# Designing a minibinder against the loops of a phosphoesterase

A binding site made of loops poses a mixed chemical problem. Charged side chains, exposed backbone and nonpolar groups lie side by side, and a binder must repay the cost of stripping water from each polar group it covers. Here the target is a phosphoesterase from Paraclostridium, and the binder is a helical protein of 75 residues.

Target sequence: MQKEGVNVKIGLISDTHSMIRKEVLNHFEGCDLIIHAGDVGSMEVIEELRKISDVKFIKGNCDKKAEFESIREDILIQFDSIKIYVVHDIKSIEKNLNKIGVDIVIYGHSHKSENYIKDNILYINPGSAGPKRFKLPTTIAILNITKDKDAEINLIEL

Starting binder: SEEERKFFDVVGKIDLYGGSKDTEKYMQKVEEYVEEGKLTEKSISKLKYKFPDLSEYAKEFVEDVEKEIEKRAKQ

Folding the sequences together gives this model.
Amino acid sequence: MQKEGVNVKIGLISDTHSMIRKEVLNHFEGCDLIIHAGDVGSMEVIEELRKISDVKFIKGNCDKKAEFESIREDILIQFDSIKIYVVHDIKSIEKNLNKIGVDIVIYGHSHKSENYIKDNILYINPGSAGPKRFKLPTTIAILNITKDKDAEINLIEL
Amino acid sequence: SEEERKFFDVVGKIDLYGGSKDTEKYMQKVEEYVEEGKLTEKSISKLKYKFPDLSEYAKEFVEDVEKEIEKRAKQ
Repeated sequence: MQKEGVNVKIGLISDTHSMIRKEVLNHFEGCDLIIHAGDVGSMEVIEELRKISDVKFIKGNCDKKAEFESIREDILIQFDSIKIYVVHDIKSIEKNLNKIGVDIVIYGHSHKSENYIKDNILYINPGSAGPKRFKLPTTIAILNITKDKDAEINLIEL
Repeated sequence: SEEERKFFDVVGKIDLYGGSKDTEKYMQKVEEYVEEGKLTEKSISKLKYKFPDLSEYAKEFVEDVEKEIEKRAKQ
């Protein structure tokens, strides 16, 4: 019995810092899109993710190599009737997201996974998928959006 | 000290190459030195003098180490 109402499956990943784990690729199998919220480290990370799905990504504060010069610091993605804004550090947001009609913000930087609703916008940080530091968990997330525009977030510890 | 030298070597590698399974392994070794009390605030001062212009990622690692040293000093 296949569930009905699930319209799209999006892999969320951030702060890889040049490191890509095979288990990330396994978890993202079947995703319609992967979003990388910055601090990629090297384009090899993007190339590996592209083996699974189309990838939308931004650069973070650590992505200063020449290969990232043309990469944006933020992007806006229209996915069906849902508008997703991607930025590495939410403290850098200068836009009025509600006037733009943003429904979801994907971000990184803190290396701490979280999600919450503020001013009718769903904010999601998938955490860091890069080198483990001290006792912080390394994580990714799966975002499922239904045809009714309901969002379900599954955090995966690596 | 030997532990300080290894800490500096790891920071240098992160500064040049970023993250990898190898750098993760070395970061974890430095974290063990912190837990064992073998790195101190003086270690951080020496490192900052040796590396005045670190990459953003290397700076983040050094900050994490510094915070853990401070946390343990309050115990």

Nothing here is measured experimentally: all structures and binding effects are computational predictions. Each candidate is compared with the parent sequence, meaning the best design so far.

## Helices 2 and 4 against the target's loops

The first candidate is M27N, in binder helix 2, where the methionine rests against target R133. Following this edit, the binder is predicted to bind much more weakly. The model cannot place it on the target with confidence. Asparagine is short and polar, so it probably cannot replace methionine's nonpolar contact with the arginine.

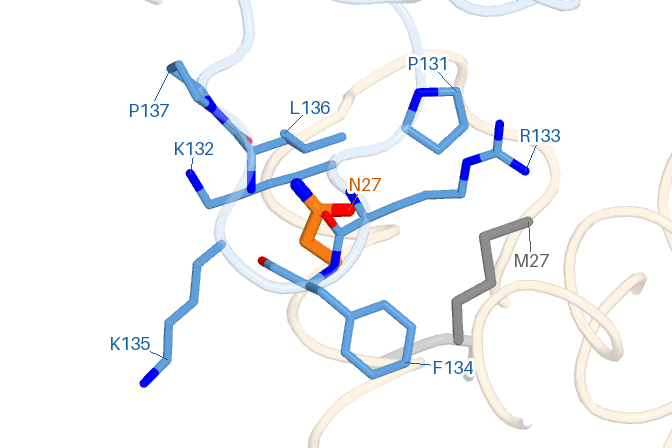
M27N laid onto the parent's pose near target P131 to F134, with the old side chain gray, the new one orange and target residues blue. Each close-up shows one of several predicted models, with close polar atoms joined by dashes; a bond that most other predictions lack is treated as absent in the text.

The next candidate is E31L/Y57D. Binder E31, in helix 2, touches target F134 and hydrogen-bonds to its backbone, while binder Y57, in helix 4, lies against target H17. Predicted binding by this variant trails that of the parent sequence, and its placement is uncertain. Leucine cannot make the side-chain hydrogen bond and aspartate lacks the ring, so either edit could be responsible.

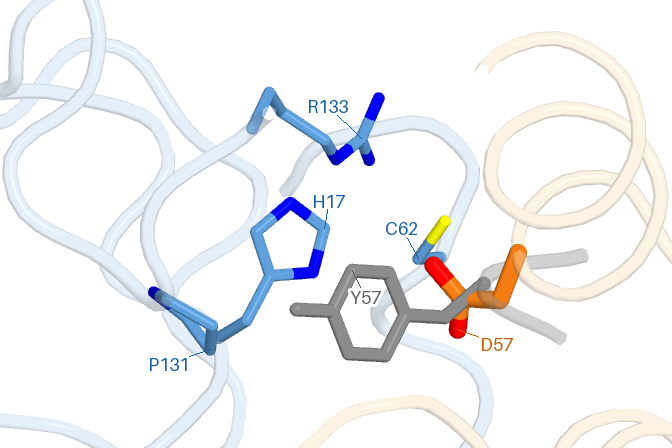
Y57D with target H17, C62, P131 and R133.

E31D shortens the acid that meets target F134 by one carbon. After this edit, the binder is predicted to bind more tightly. D31 keeps both interactions with F134 and now also touches target R133, forming a salt bridge with it. Binder E24 gains contact with target M19 and binder M27 with target P131, although binder E60 loses its own bridge to R133. The shorter acid seems to let helix 2 settle more closely against the target. E31D is carried forward.

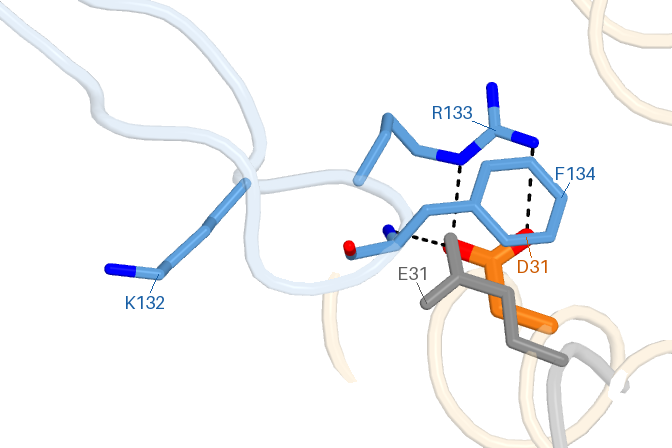
E31D with target K132, R133 and F134.

## Along helix 4 and out to helix 1

E56D makes the same shortening in helix 4, where the glutamate lies against target N61 and C62. The predicted outcome, relative to the parent sequence, is a loss. D56 forms a salt bridge with target K64 but gives up both earlier contacts. An exposed ion pair may be worth less than the packing that the longer chain provides.

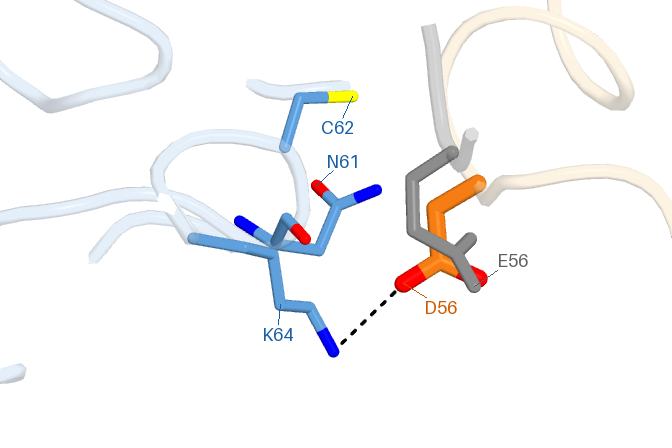
E56D with target N61, C62 and K64.

V65T changes a helix 4 valine that only grazes target R133 and F134. Modelling suggests better binding to the target. T65 hydrogen-bonds to R133, as does the backbone of binder F61, while binder D64 loses its salt bridge to that arginine. Threonine keeps valine's branched shape and adds a hydroxyl, which plausibly suits a place beside a guanidinium group. V65T joins the parent sequence.

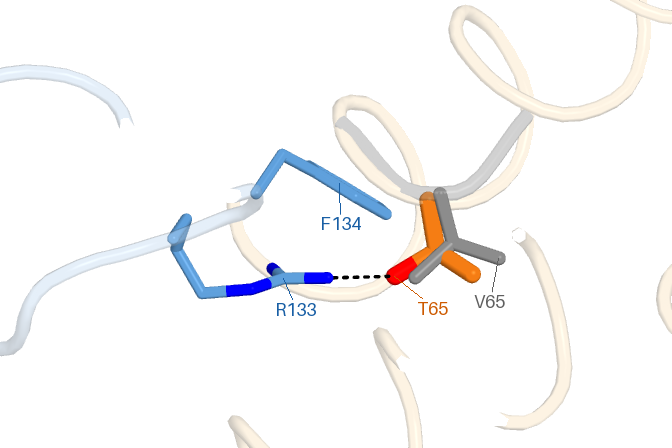
V65T with target R133 and F134.

Y17K alters a tyrosine in binder helix 1 that has no persistent contact with the target. Following this edit, the binder is expected to bind about as strongly as before. The lysine finds no lasting partner either, which probably explains the indifference. The parent keeps Y17.

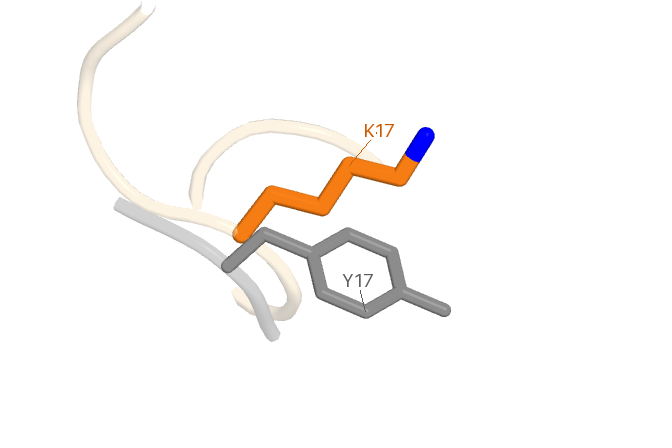
Y17K, with no target residue close enough to be drawn.

## Helix 2 beside the P131 to F134 loop

In M27P/T65S, the binder's methionine starts out against target P131 and R133, and its threonine hydrogen-bonds to R133. Predicted binding falls far behind that of the parent sequence, and no reliable complex emerges. Proline removes the long side chain and tends to disrupt a helix, while serine keeps the hydroxyl but loses a methyl. Proline is the likelier culprit, though the pair cannot be separated.

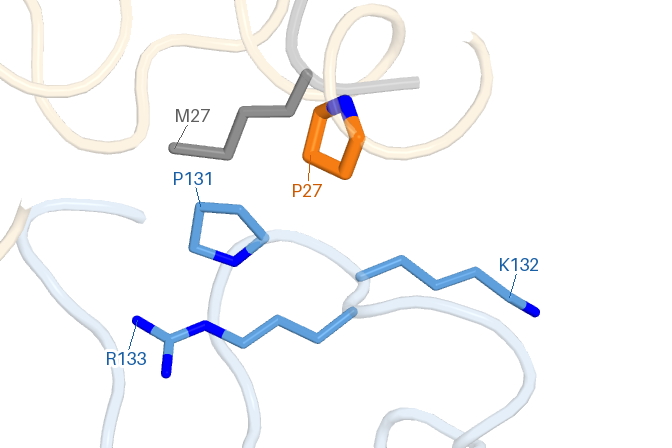
M27P with target P131, K132 and R133.

D31Y replaces the aspartate that touches target R133 and F134, pairs with the arginine's charge and accepts a hydrogen bond from the F134 backbone. After this edit, the binder is expected to bind far more loosely. Y31 still touches both residues, but both polar interactions disappear. Binder M27 and F61 also lose their hold on R133. Contact alone appears insufficient at this position.

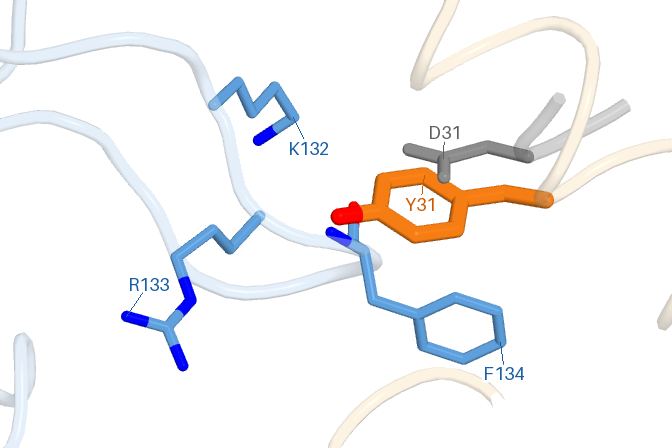
D31Y with target K132, R133 and F134.

M27R/D31A changes two binder residues that meet target R133, one also touching target P131 and the other F134. Against the parent sequence, the computed outcome is a large loss, with no dependable binding geometry. Arginine would bring positive charge next to R133 just as alanine removes its acidic partner. Both effects may contribute.

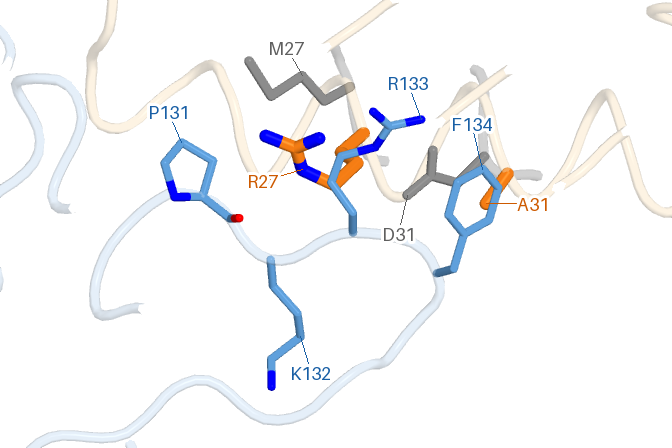
M27R/D31A laid onto the parent's pose, with target P131, K132, R133 and F134.

E24Y/D31L replaces two acids of helix 2. Binder E24 lies against target M19 and P131, forms a salt bridge with R21 and hydrogen-bonds to the K132 backbone, while binder D31 holds R133 and F134. The prediction suggests much poorer binding, and leaves the binder's position unresolved. Neither replacement can form a salt bridge, which may explain the result, although their shares are unknown.

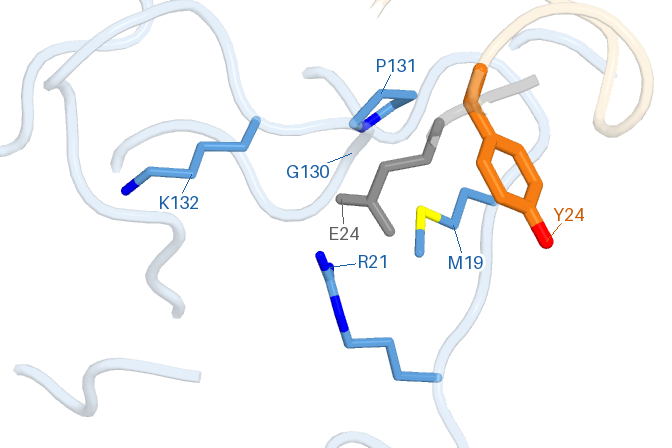
E24Y with target M19, R21, P131 and K132.

D31E restores the original glutamate, now alongside T65, in place of the aspartate that grips target R133 and F134. With this edit, the binder is predicted to bind much more weakly. E31 only touches F134, making neither the salt bridge nor the backbone hydrogen bond. Binder E60 and D64 pair with R133 instead, evidently without compensating. Since the charge is unchanged, side-chain length seems to be decisive.

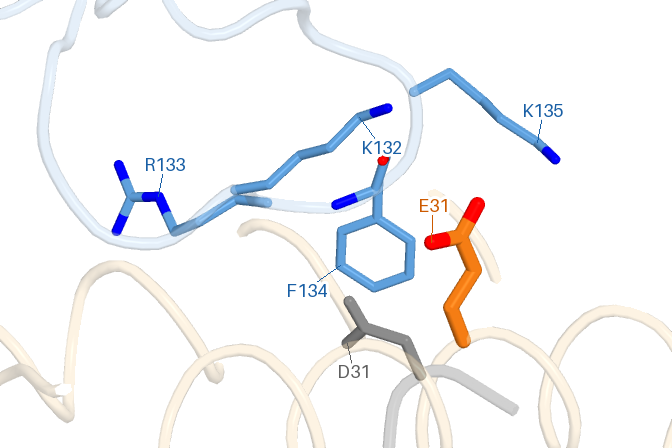
D31E with target K132, R133, F134 and K135.

E24L changes only the binder glutamate that reaches target M19, R21, P131 and K132. Predicted binding by this variant trails the parent's by a wide margin. L24 retains just the P131 contact, and binder M27 slips away from R133. Leucine offers nonpolar bulk, but the position apparently needs a carboxylate for R21 and the K132 backbone.

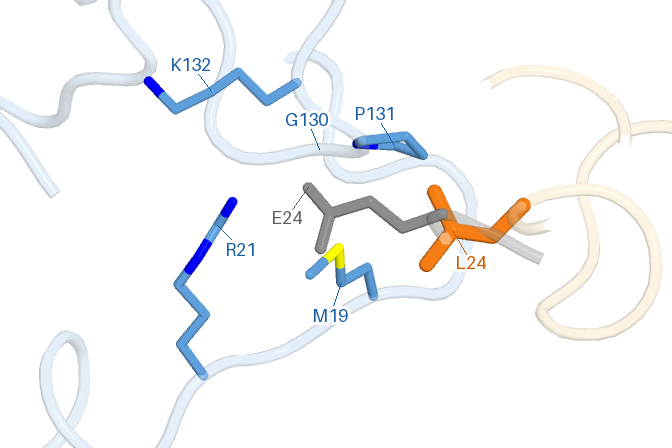
E24L with target M19, R21, P131 and K132.

E24D/D31E swaps the lengths of the two acids, the first bridging to target R21 and the second to R133. After these edits, the binder is predicted to bind far more loosely, and the model settles on no trustworthy arrangement. Preserving net charge is evidently not enough. D31E alone already gives a large predicted loss, so this candidate says little about E24D itself.

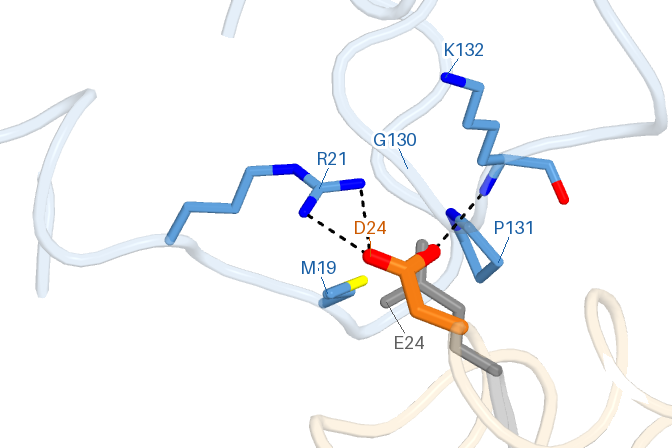
E24D with target M19, R21, P131 and K132.

## Around target M19, D39, H111 and R133

K21E/E60Q edits two helices. Binder K21, in helix 2, just brushes target M19. Binder E60, in helix 4, hydrogen-bonds to target H111 but sits close to the like charge of target D39. The predicted outcome relative to the parent sequence is a gain. E21 still only brushes M19, and Q60 makes glancing contacts with target H17, D39, N61, C62 and H111. Binder Y57 trades contact with target C62 for P131. Relief of repulsion from D39 is a reasonable explanation, but a more negative helix 2 could also help, and neither edit is tested alone. Both are carried forward.

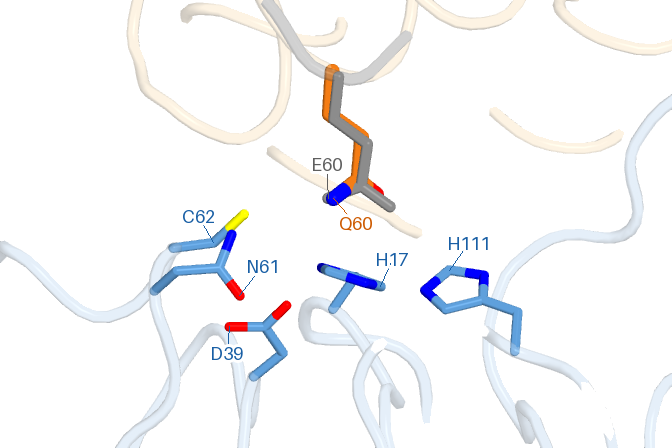
E60Q with target H17, D39, N61, C62 and H111.

F61Y adds a hydroxyl to a helix 4 residue that lies against target R133 and hydrogen-bonds to it through the backbone. Modelling suggests essentially unchanged binding. Y61 keeps both interactions, while binder Y57 loses contact with target P131. The ring and backbone appear to do the work, so the hydroxyl adds little. F61 stays.

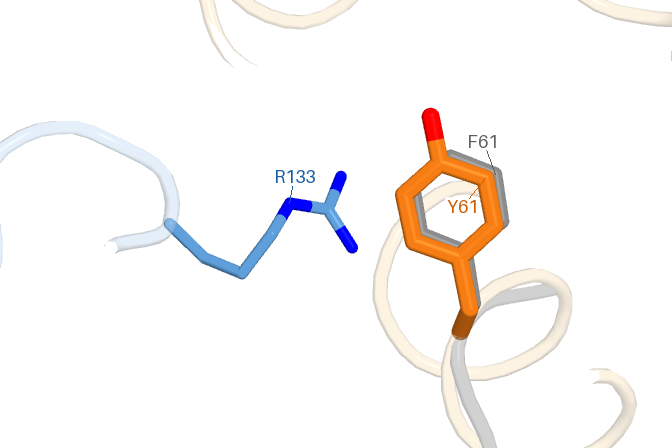
F61Y with target R133.

Q60R replaces the binder glutamine that lightly touches the target around D39 and H111. Following this edit, the binder is predicted to bind about as strongly as before. R60 lies against target H111 and hydrogen-bonds both to it and to the H109 backbone. These added contacts do not explain the flat outcome, though the cost of desolvating an arginine may offset them. Q60 stays.

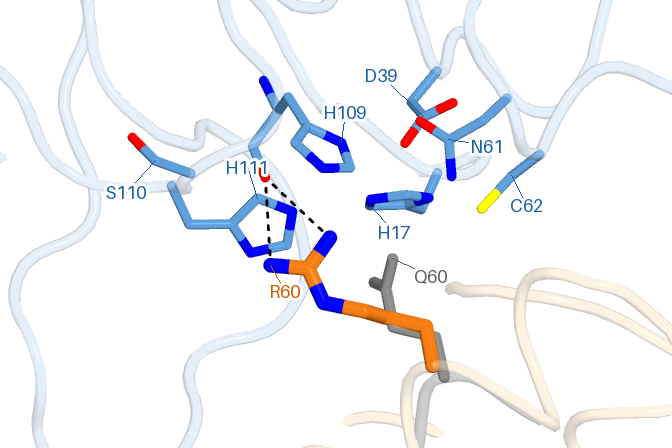
Q60R with target D39, H109, S110 and H111.

## The whole interface

The best design overall carries K21E/E31D/E60Q/V65T. It is predicted to bind far better than the starting binder, with a confidently modelled interface.

Final binder: SEEERKFFDVVGKIDLYGGSEDTEKYMQKVDEYVEEGKLTEKSISKLKYKFPDLSEYAKQFVEDTEKEIEKRAKQ

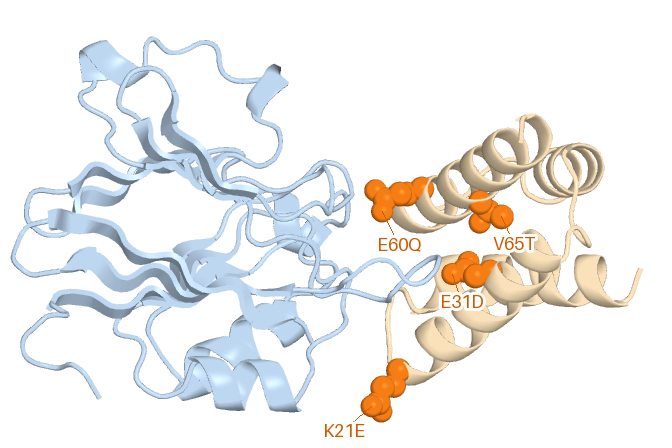
The final complex, with the target pale blue, the binder pale orange and side chains that differ from the start as orange spheres.

The predictions favor a binder that surrounds target R133 and satisfies the exposed backbone on either side of it. On helix 2, they favor glutamate at binder position 24 for target R21 and the K132 backbone, methionine at 27 against P131 and R133, and specifically aspartate at 31 for R133 and the F134 backbone.

On helix 4, they favor threonine at binder position 65 and accept either phenylalanine or tyrosine at 61, all engaging R133. Glutamate is preferred to aspartate at 56, beside target C62. At 60, glutamine and arginine serve about equally, and avoiding an acid near target D39 may help. The model also has binder G19 and Y57 meeting target H17, V34 and E68 touching F134, and E35 pairing with K135, although these roles are not tested individually.

The predictions argue against replacing the acids at 24 and 31 with nonpolar or aromatic groups, lengthening the acid at 31, or putting a short polar side chain at 27. Proline and arginine at 27 are also suspect, though each appears only alongside another edit.